# Designing a minibinder for a Cytophagales plasmid stabilization protein

Target sequence: MKIQSHGSFERDLKKLPDAVLDEIEKIYVAIEEAQSLNDLTYSVRKMEGNKKLKAFRLRLGENSDYRIGFYLEGDTVVLSRILNRKDIYKKFPPKK

Starting binder, 90 residues: SERERREAVEEYLRRMLRYADEAEADPDLAKDGAREIIREMKADPEVRKHPRYPDLLQALEVILLSLLGGESREEFARRVREEIRRYRAQ

A model of the two together, with the target as the first chain:
Amino acid sequence: MKIQSHGSFERDLKKLPDAVLDEIEKIYVAIEEAQSLNDLTYSVRKMEGNKKLKAFRLRLGENSDYRIGFYLEGDTVVLSRILNRKDIYKKFPPKK
Amino acid sequence: SERERREAVEEYLRRMLRYADEAEADPDLAKDGAREIIREMKADPEVRKHPRYPDLLQALEVILLSLLGGESREEFARRVREEIRRYRAQ
């Protein structure tokens, strides 16, 4: 699948420690090699609260507190946020 | 030693600068070149765990992830040059 990232995702990246950024680079490789979300070995769940909005969250690792919030547009994964578990539920998807 | 760590980091920075120039000049240049250089830096114990360089590694990794996420090659090159200039000024 292809990758695009929002400016909000980059702003979130700048706050992360090296170990988390290393894991995100591995996730980029996994997304690039995958044909669909089902090919990912990471836990991926659809975000609830807006039945019409198809937003997802990915857990970075089995014990990680970090989540990537993203949208799927055709074959492109659009990365929106990278936040801890508590903040991802508050801030993604954005309300307006 | 500190001298050896500085020399190792400087060699990676020269490679990043050369890649940035090539990427700006060639819109078809594969982004994997930047990924390769950053992965080699991260795997080098003289670079990755040294207390002096963690901010540089973080900055370069964010720049890599931004390029892989669709940022322009011109902006990538500008950011690489800026971070290396900032590091060398210390």
């Amino acid at each position: 699948m292809k990758i695009q990232s929002h400016g909000s995702f980059e702003r979130d990246l700048k706050k992360l420690p090296d170990a988390v950024l290393d894991e995100i680079e591995k996730i980029y490789v996994a997304i690039e090699e995958a044909q669909s979300l089902n090919d990912l070995t990471y836990s991926v769940r659809k975000m609830e609260g807006n039945k019409k909005l198809k937003a997802f969250r990915l857990r970075l690792g089995e014990n990680s507190d970090y989540r990537i919030g993203f949208y799927l547009e055709g074959d492109t994964v659009v990365l929106s946020r990278i936040l801890n578990r508590k903040d991802i539920y508050k801030k993604f998807p954005p309300k307006k | 030693s500190e001298r050896e760590r500085r020399e190792a980091v400087e060699e990676y920075l020269r490679r990043m600068l050369r890649y940035a120039d090539e990427a700006e000049a060639d819109p078809d240049l594969a982004k994997d070149g930047a990924r390769e250089i950053i992965r080699e830096m991260k795997a080098d114990p003289e670079v990755r765990k040294h207390p002096r360089y963690p901010d540089l590694l973080q900055a370069l990794e964010v720049i890599l992830l931004s390029l892989l996420g669709g940022e322009s090659r011109e902006e990538f090159a500008r950011r690489v040059r800026e971070e290396i200039r900032r590091y060398r000024a210390q």

The site on this plasmid stabilization protein is mostly helical. The target's Leu13, Leu21, Ile24 and Tyr28 offer hydrophobic surface, bordered by acidic Glu10, Asp18, Asp22, Glu25 and Glu32, with a strand at Ile3 to Ser5 alongside. The binder's fourth helix lies across it.

All structures and binding effects here are computed, not measured. Substitutions are always in the binder, and each round builds on the baseline, the best design so far.

## Round 1

Q: Is the variant with Asp44 to Asn and Leu68 to Arg worth pursuing?

A: No, it is predicted to bind far worse. No reliable pose emerges. Leu68 had rested on the target's Tyr28, while loop residue Asp44 had no steady contact. Neither substitution can be blamed alone.

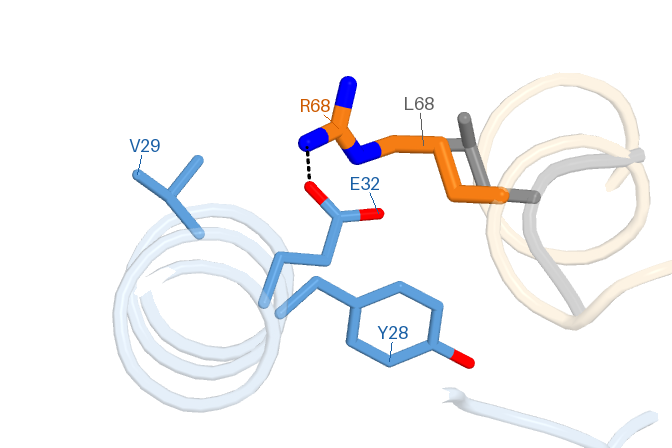
Leu68 to Arg near the target's Tyr28, Val29 and Glu32, with the old side chain gray, the new one orange and target residues blue. The close-ups each come from a single predicted structure, whose polar contacts are dashed; the text counts only contacts that most of the models share.

## Round 2

Q: Are Val47 to Ala and Glu61 to His a gain-of-affinity pair?

A: Yes, predicted affinity improves, and this becomes the baseline. Glu61 sat close to the target's like-charged Asp18 and Asp22. His61 hydrogen-bonds to Asp18 and Glu25 and packs against Leu21 and Asp22. Relieved repulsion plausibly outweighs the salt bridges lost by the binder's Arg35 and Arg39, although Ala47, away from the interface, may contribute.

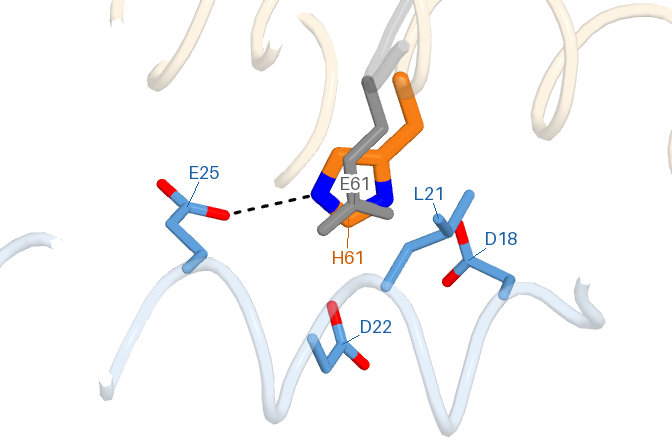
Glu61 to His with the target's Asp18, Leu21, Asp22 and Glu25.

## Round 3

Q: How does the variant with Gln58 to Phe and His61 to Arg compare with the baseline?

A: Its predicted affinity falls short. Phe58 touches the target's Leu13 and Lys14 but cannot make glutamine's hydrogen bonds to the backbone there. Arg61 forms salt bridges with the target's Asp18, Asp22 and Glu25, yet the binder's Arg35 and Lys42 lose theirs to Glu25 and Asp22, so it may merely displace existing partners.

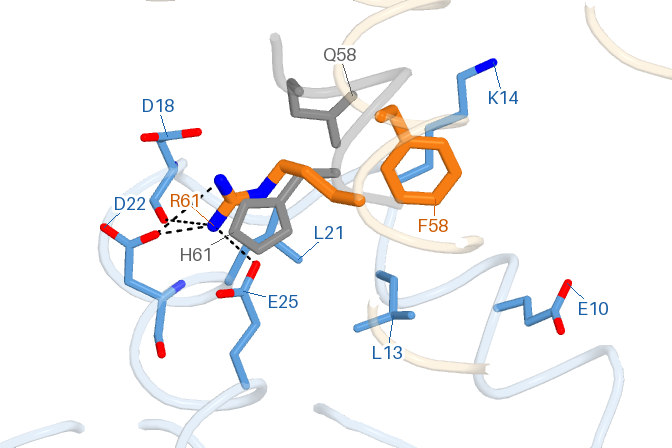
Gln58 to Phe and His61 to Arg with the target's Leu13, Lys14, Asp18, Asp22 and Glu25.

## Round 4

Q: Do Leu64 to Val and Leu65 to Met leave binding intact?

A: No, modelled binding is severely impaired. No dependable pose remains. Leu64 only grazed the target's Glu25, whereas Leu65 nestled among Leu13, Leu21, Ile24 and Tyr28. Flexible methionine may fit less well, or valine may weaken the helix.

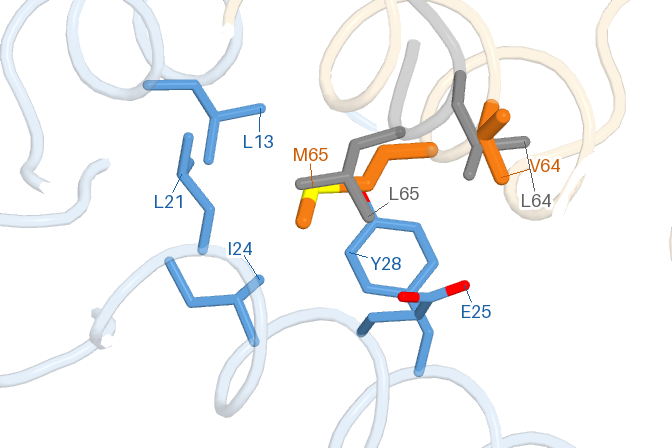
Leu64 to Val and Leu65 to Met near the target's Leu13, Leu21, Ile24, Glu25 and Tyr28.

## Round 5

Q: What should Gln58 to Tyr and Ser66 to Lys do to target engagement?

A: Much weaker engagement is predicted. Tyr58 gives up the backbone hydrogen bonds to the target's Leu13, Lys14 and Leu16 for one to Glu10, with which Lys66 also forms a salt bridge. The pose shifts, and the binder's His61 and Lys42 lose the target's Asp18. The larger side chains may not fit the original arrangement.

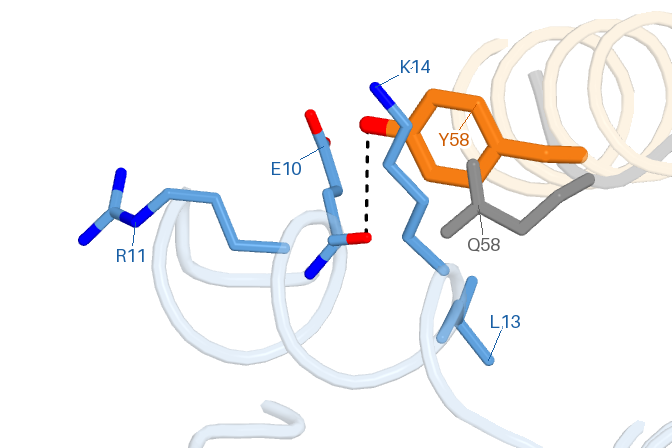
Gln58 to Tyr near the target's Glu10, Arg11, Leu13 and Lys14, with the old binder laid onto the new pose.

## Round 6

Q: If Leu57 to Val and Glu71 to Leu were the only differences, would binding stay the same?

A: No, it is expected to increase, making this the baseline. Val57 has less contact with the target's Asp18 than leucine did, while the binder's Gln58 gains packing on the target's Leu21. Leu71 makes no steady contact but removes a negative charge near the target's Glu10, a plausible source of the gain.

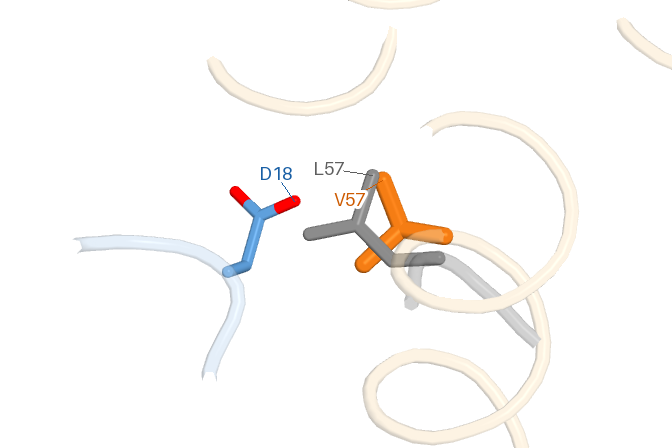
Leu57 to Val beside the target's Asp18.

## Round 7

Q: Is the variant with Arg14 to Glu and Gly69 to Ser worth pursuing?

A: Yes, it is predicted to bind better, and both substitutions join the baseline. Ser69 keeps glycine's backbone hydrogen bond to the target's Ser5, packs against Gln4 and Tyr28, and hydrogen-bonds to Tyr28. A small hydroxyl seems to suit this spot, but the binder's Glu14, despite making no steady contact, could share the credit.

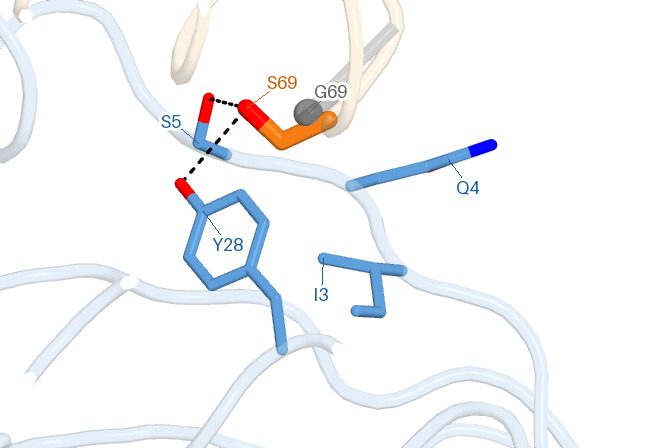
Gly69 to Ser with the target's Ile3, Gln4, Ser5 and Tyr28.

## Round 8

Q: Are His61 to Ser and Leu65 to Phe a gain-of-affinity pair?

A: No, they reduce predicted affinity. Ser61 loses histidine's hydrogen bonds to the target's Asp18 and Glu25, probably for lack of reach. Phe65 occupies leucine's patch, but the binder's Ser69 loses its backbone pairing with the target's Ser5, suggesting that the ring nudges the helix.

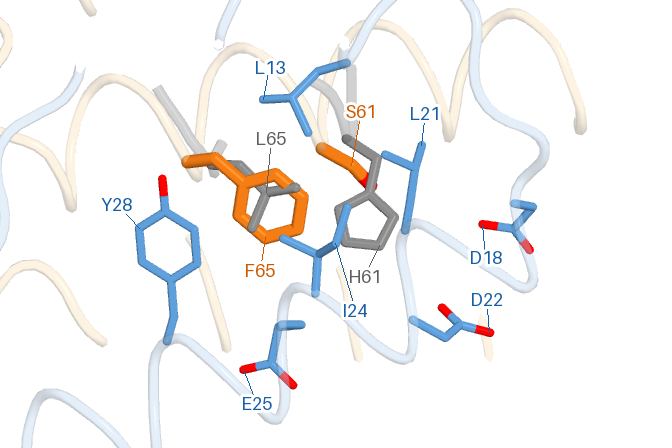
His61 to Ser and Leu65 to Phe with the target's Leu13, Asp18, Leu21, Glu25 and Tyr28.

## Round 9

Q: How does the variant with Glu22 to Ala and Leu68 to Arg compare with the baseline?

A: It trails in predicted affinity. The binder's position 22 stays out of contact. Arg68 still lies against the target's Tyr28 and adds salt bridges to Glu25 and Glu32, while the binder's Leu65 loses its backbone hydrogen bond to Tyr28. Exposed salt bridges may repay little of the cost of shedding water.

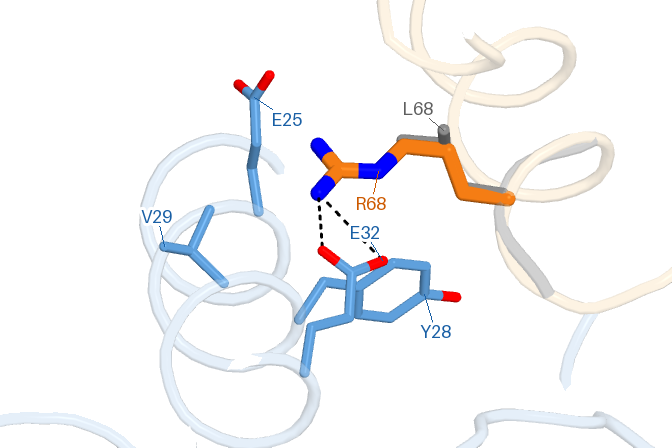
Leu68 to Arg with the target's Glu25, Tyr28, Val29 and Glu32.

## Round 10

Q: Do Glu22 to Ala and Ser69 to Gly leave binding intact?

A: Yes, predicted binding is essentially untouched, and the baseline stays. Gly69 loses serine's contacts with the target's Gln4 and Tyr28 but keeps the backbone pairing with Ser5, and the binder's Ser66 regains the target's Glu10. The serine side chain thus looks dispensable, unless Ala22, which contacts nothing on the target, offsets its loss.

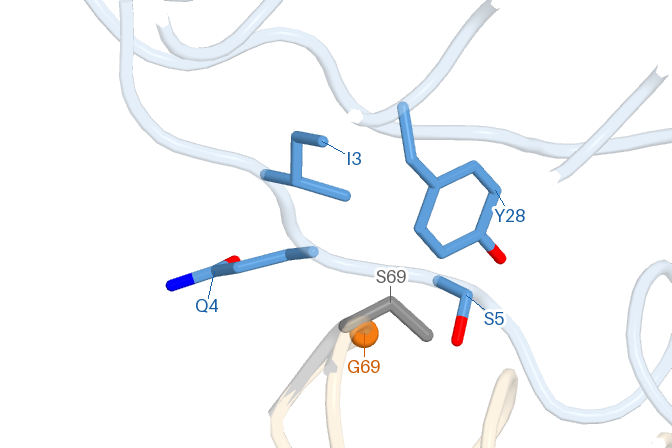
Ser69 to Gly with the target's Ile3, Gln4, Ser5 and Tyr28.

## Round 11

Q: What should Arg35 to His and Ser69 to Asp do to target engagement?

A: Engagement is expected to be far weaker. No convincing pose is found. Arg35 had formed a salt bridge with the target's Glu25, which shorter, mostly neutral histidine is unlikely to replace. Asp69 would put a charge where serine fitted against the target's Ser5 and Tyr28. Either could be responsible.

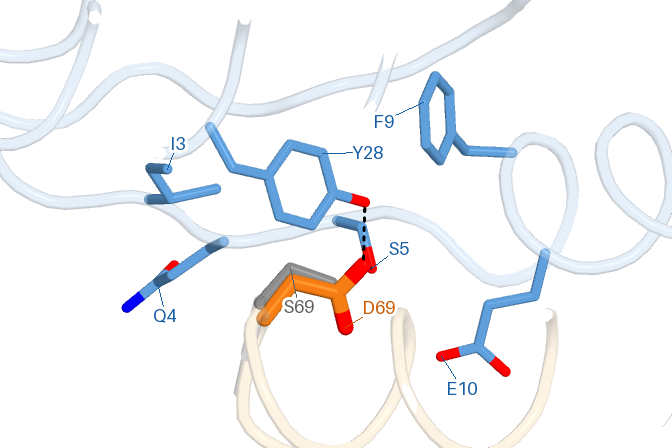
Ser69 to Asp near the target's Gln4, Ser5, Phe9, Glu10 and Tyr28.

## Round 12

Q: If Asp44 to Asn and Ser69 to Gly were the only differences, would binding stay the same?

A: No, it is predicted to decrease. Gly69 makes the same contacts as in round 10, where it was tolerated. That casts suspicion on Asn44, but this loop position has no steady target contact, so the contacts do not explain the difference.

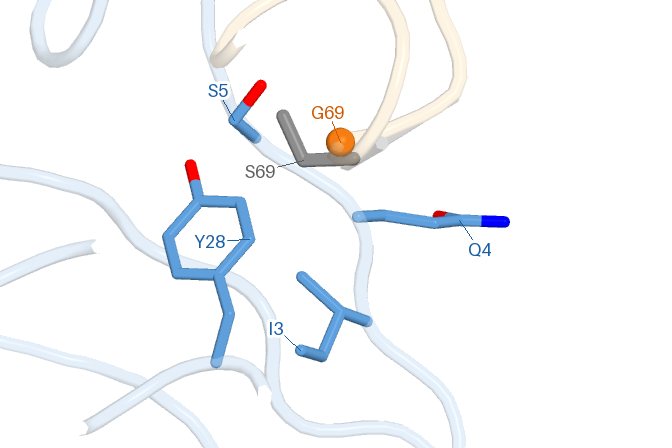
Ser69 to Gly beside the target's Ile3, Gln4, Ser5 and Tyr28.

## Round 13

Q: Is the variant with Leu67 to Phe and Leu68 to Arg worth pursuing?

A: No, its modelled binding is worse. Position 67 stays clear of the target. Arg68 again bridges to the target's Glu25 and Glu32, while the binder's Ser69 loses its hydrogen bond to the target's Tyr28. Arginine here has now lost with three different partners, suggesting that leucine suits this ring better.

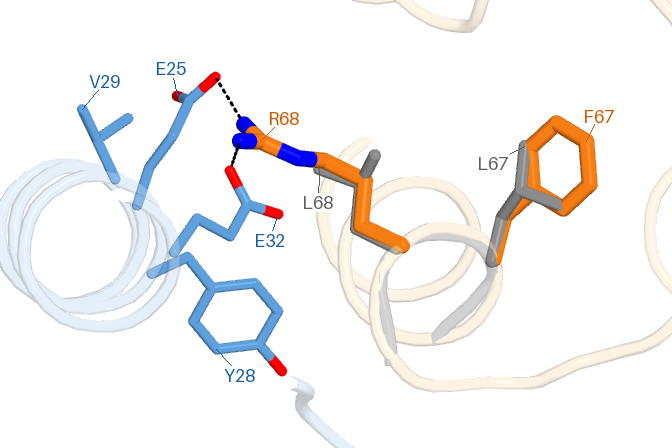
Leu67 to Phe and Leu68 to Arg with the target's Glu25, Tyr28, Val29 and Glu32.

## Round 14

Q: Are Lys42 to Asp and Leu68 to Phe a gain-of-affinity pair?

A: No, predicted affinity drops sharply. Lys42 had formed salt bridges with the target's Asp18 and Asp22, whereas Asp42 sets a like charge beside Asp18, a likely penalty. Phe68 still meets the target's Tyr28, but the binder's His61, Leu65 and Ser69 lose contacts, so its bulk may also matter.

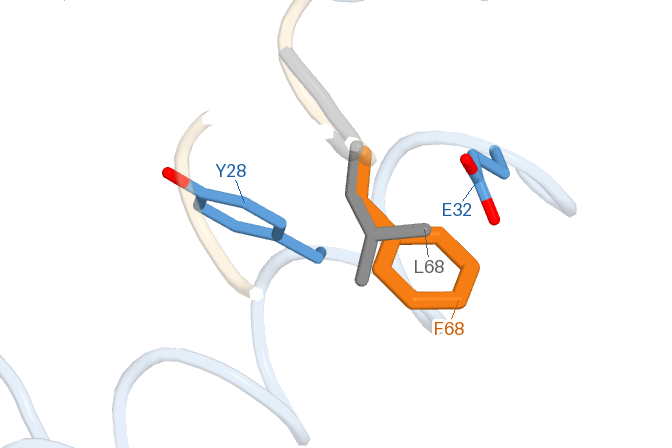
Leu68 to Phe with the target's Tyr28 and Glu32.

## Round 15

Q: How does the variant with His61 to Trp and Leu65 to Phe compare with the baseline?

A: It falls far short in predicted affinity. Trp61 keeps the hydrogen bond to the target's Asp18 but loses the one to Glu25. Phe65 covers leucine's patch, while the binder's Gln58 loses hydrogen bonds to the target's Leu13 and Leu16 backbone. The larger rings may prop the helix away.

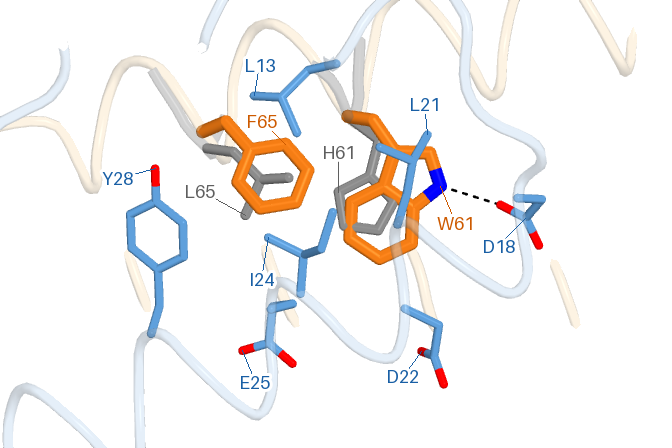
His61 to Trp and Leu65 to Phe with the target's Leu13, Asp18, Leu21, Glu25 and Tyr28.

## Round 16

Q: Do Val62 to Leu and Ser66 to Gly leave binding intact?

A: No, computed binding is greatly impaired. Leu62 touches the target's Leu13, Lys14 and Leu21 as valine did, and Gly66 loses only a glancing contact with Glu10. However, the binder's Gln58 and Leu65 each lose a hydrogen bond. Leucine may crowd the interface, or glycine may loosen the helix.

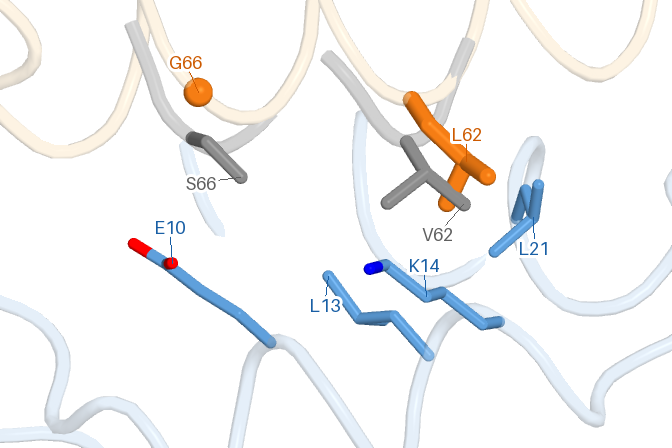
Val62 to Leu and Ser66 to Gly with the target's Glu10, Leu13, Lys14 and Leu21.

## The best design and what the target wants

The round 7 design is best overall, with a confidently modelled interface and far better predicted binding than the start. It carries Arg14 to Glu, Val47 to Ala, Leu57 to Val, Glu61 to His, Gly69 to Ser and Glu71 to Leu.

Final sequence: SERERREAVEEYLERMLRYADEAEADPDLAKDGAREIIREMKADPEARKHPRYPDLVQALHVILLSLLSGLSREEFARRVREEIRRYRAQ

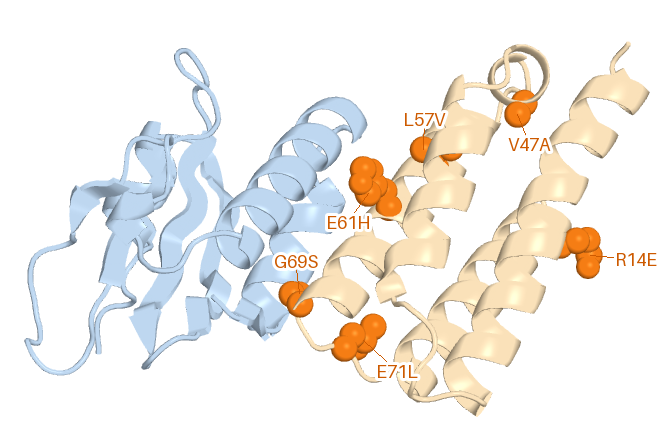
The final complex, with the target pale blue, the binder pale orange and side chains that differ from the start as orange spheres.

The predictions favor aliphatic side chains at the binder's center: Val62, Leu65 and Leu68, covering the target's Leu13, Leu21 and Tyr28. Around them, they favor Gln58 for hydrogen bonds to the target's backbone, His61 between the target's Asp18 and Glu25, and a small residue at 69, serine or possibly glycine, against the target's Ser5. The binder's positive Arg35, Lys42 and Arg79 pair with the target's acidic border.

Because substitutions came in pairs, individual preferences remain inferences. The predictions argue against negative charge at binder positions 42, 61, 69 and 71, large aromatics at 58, 61, 65 and 68, and arginine at 61 or 68, even where it adds salt bridges.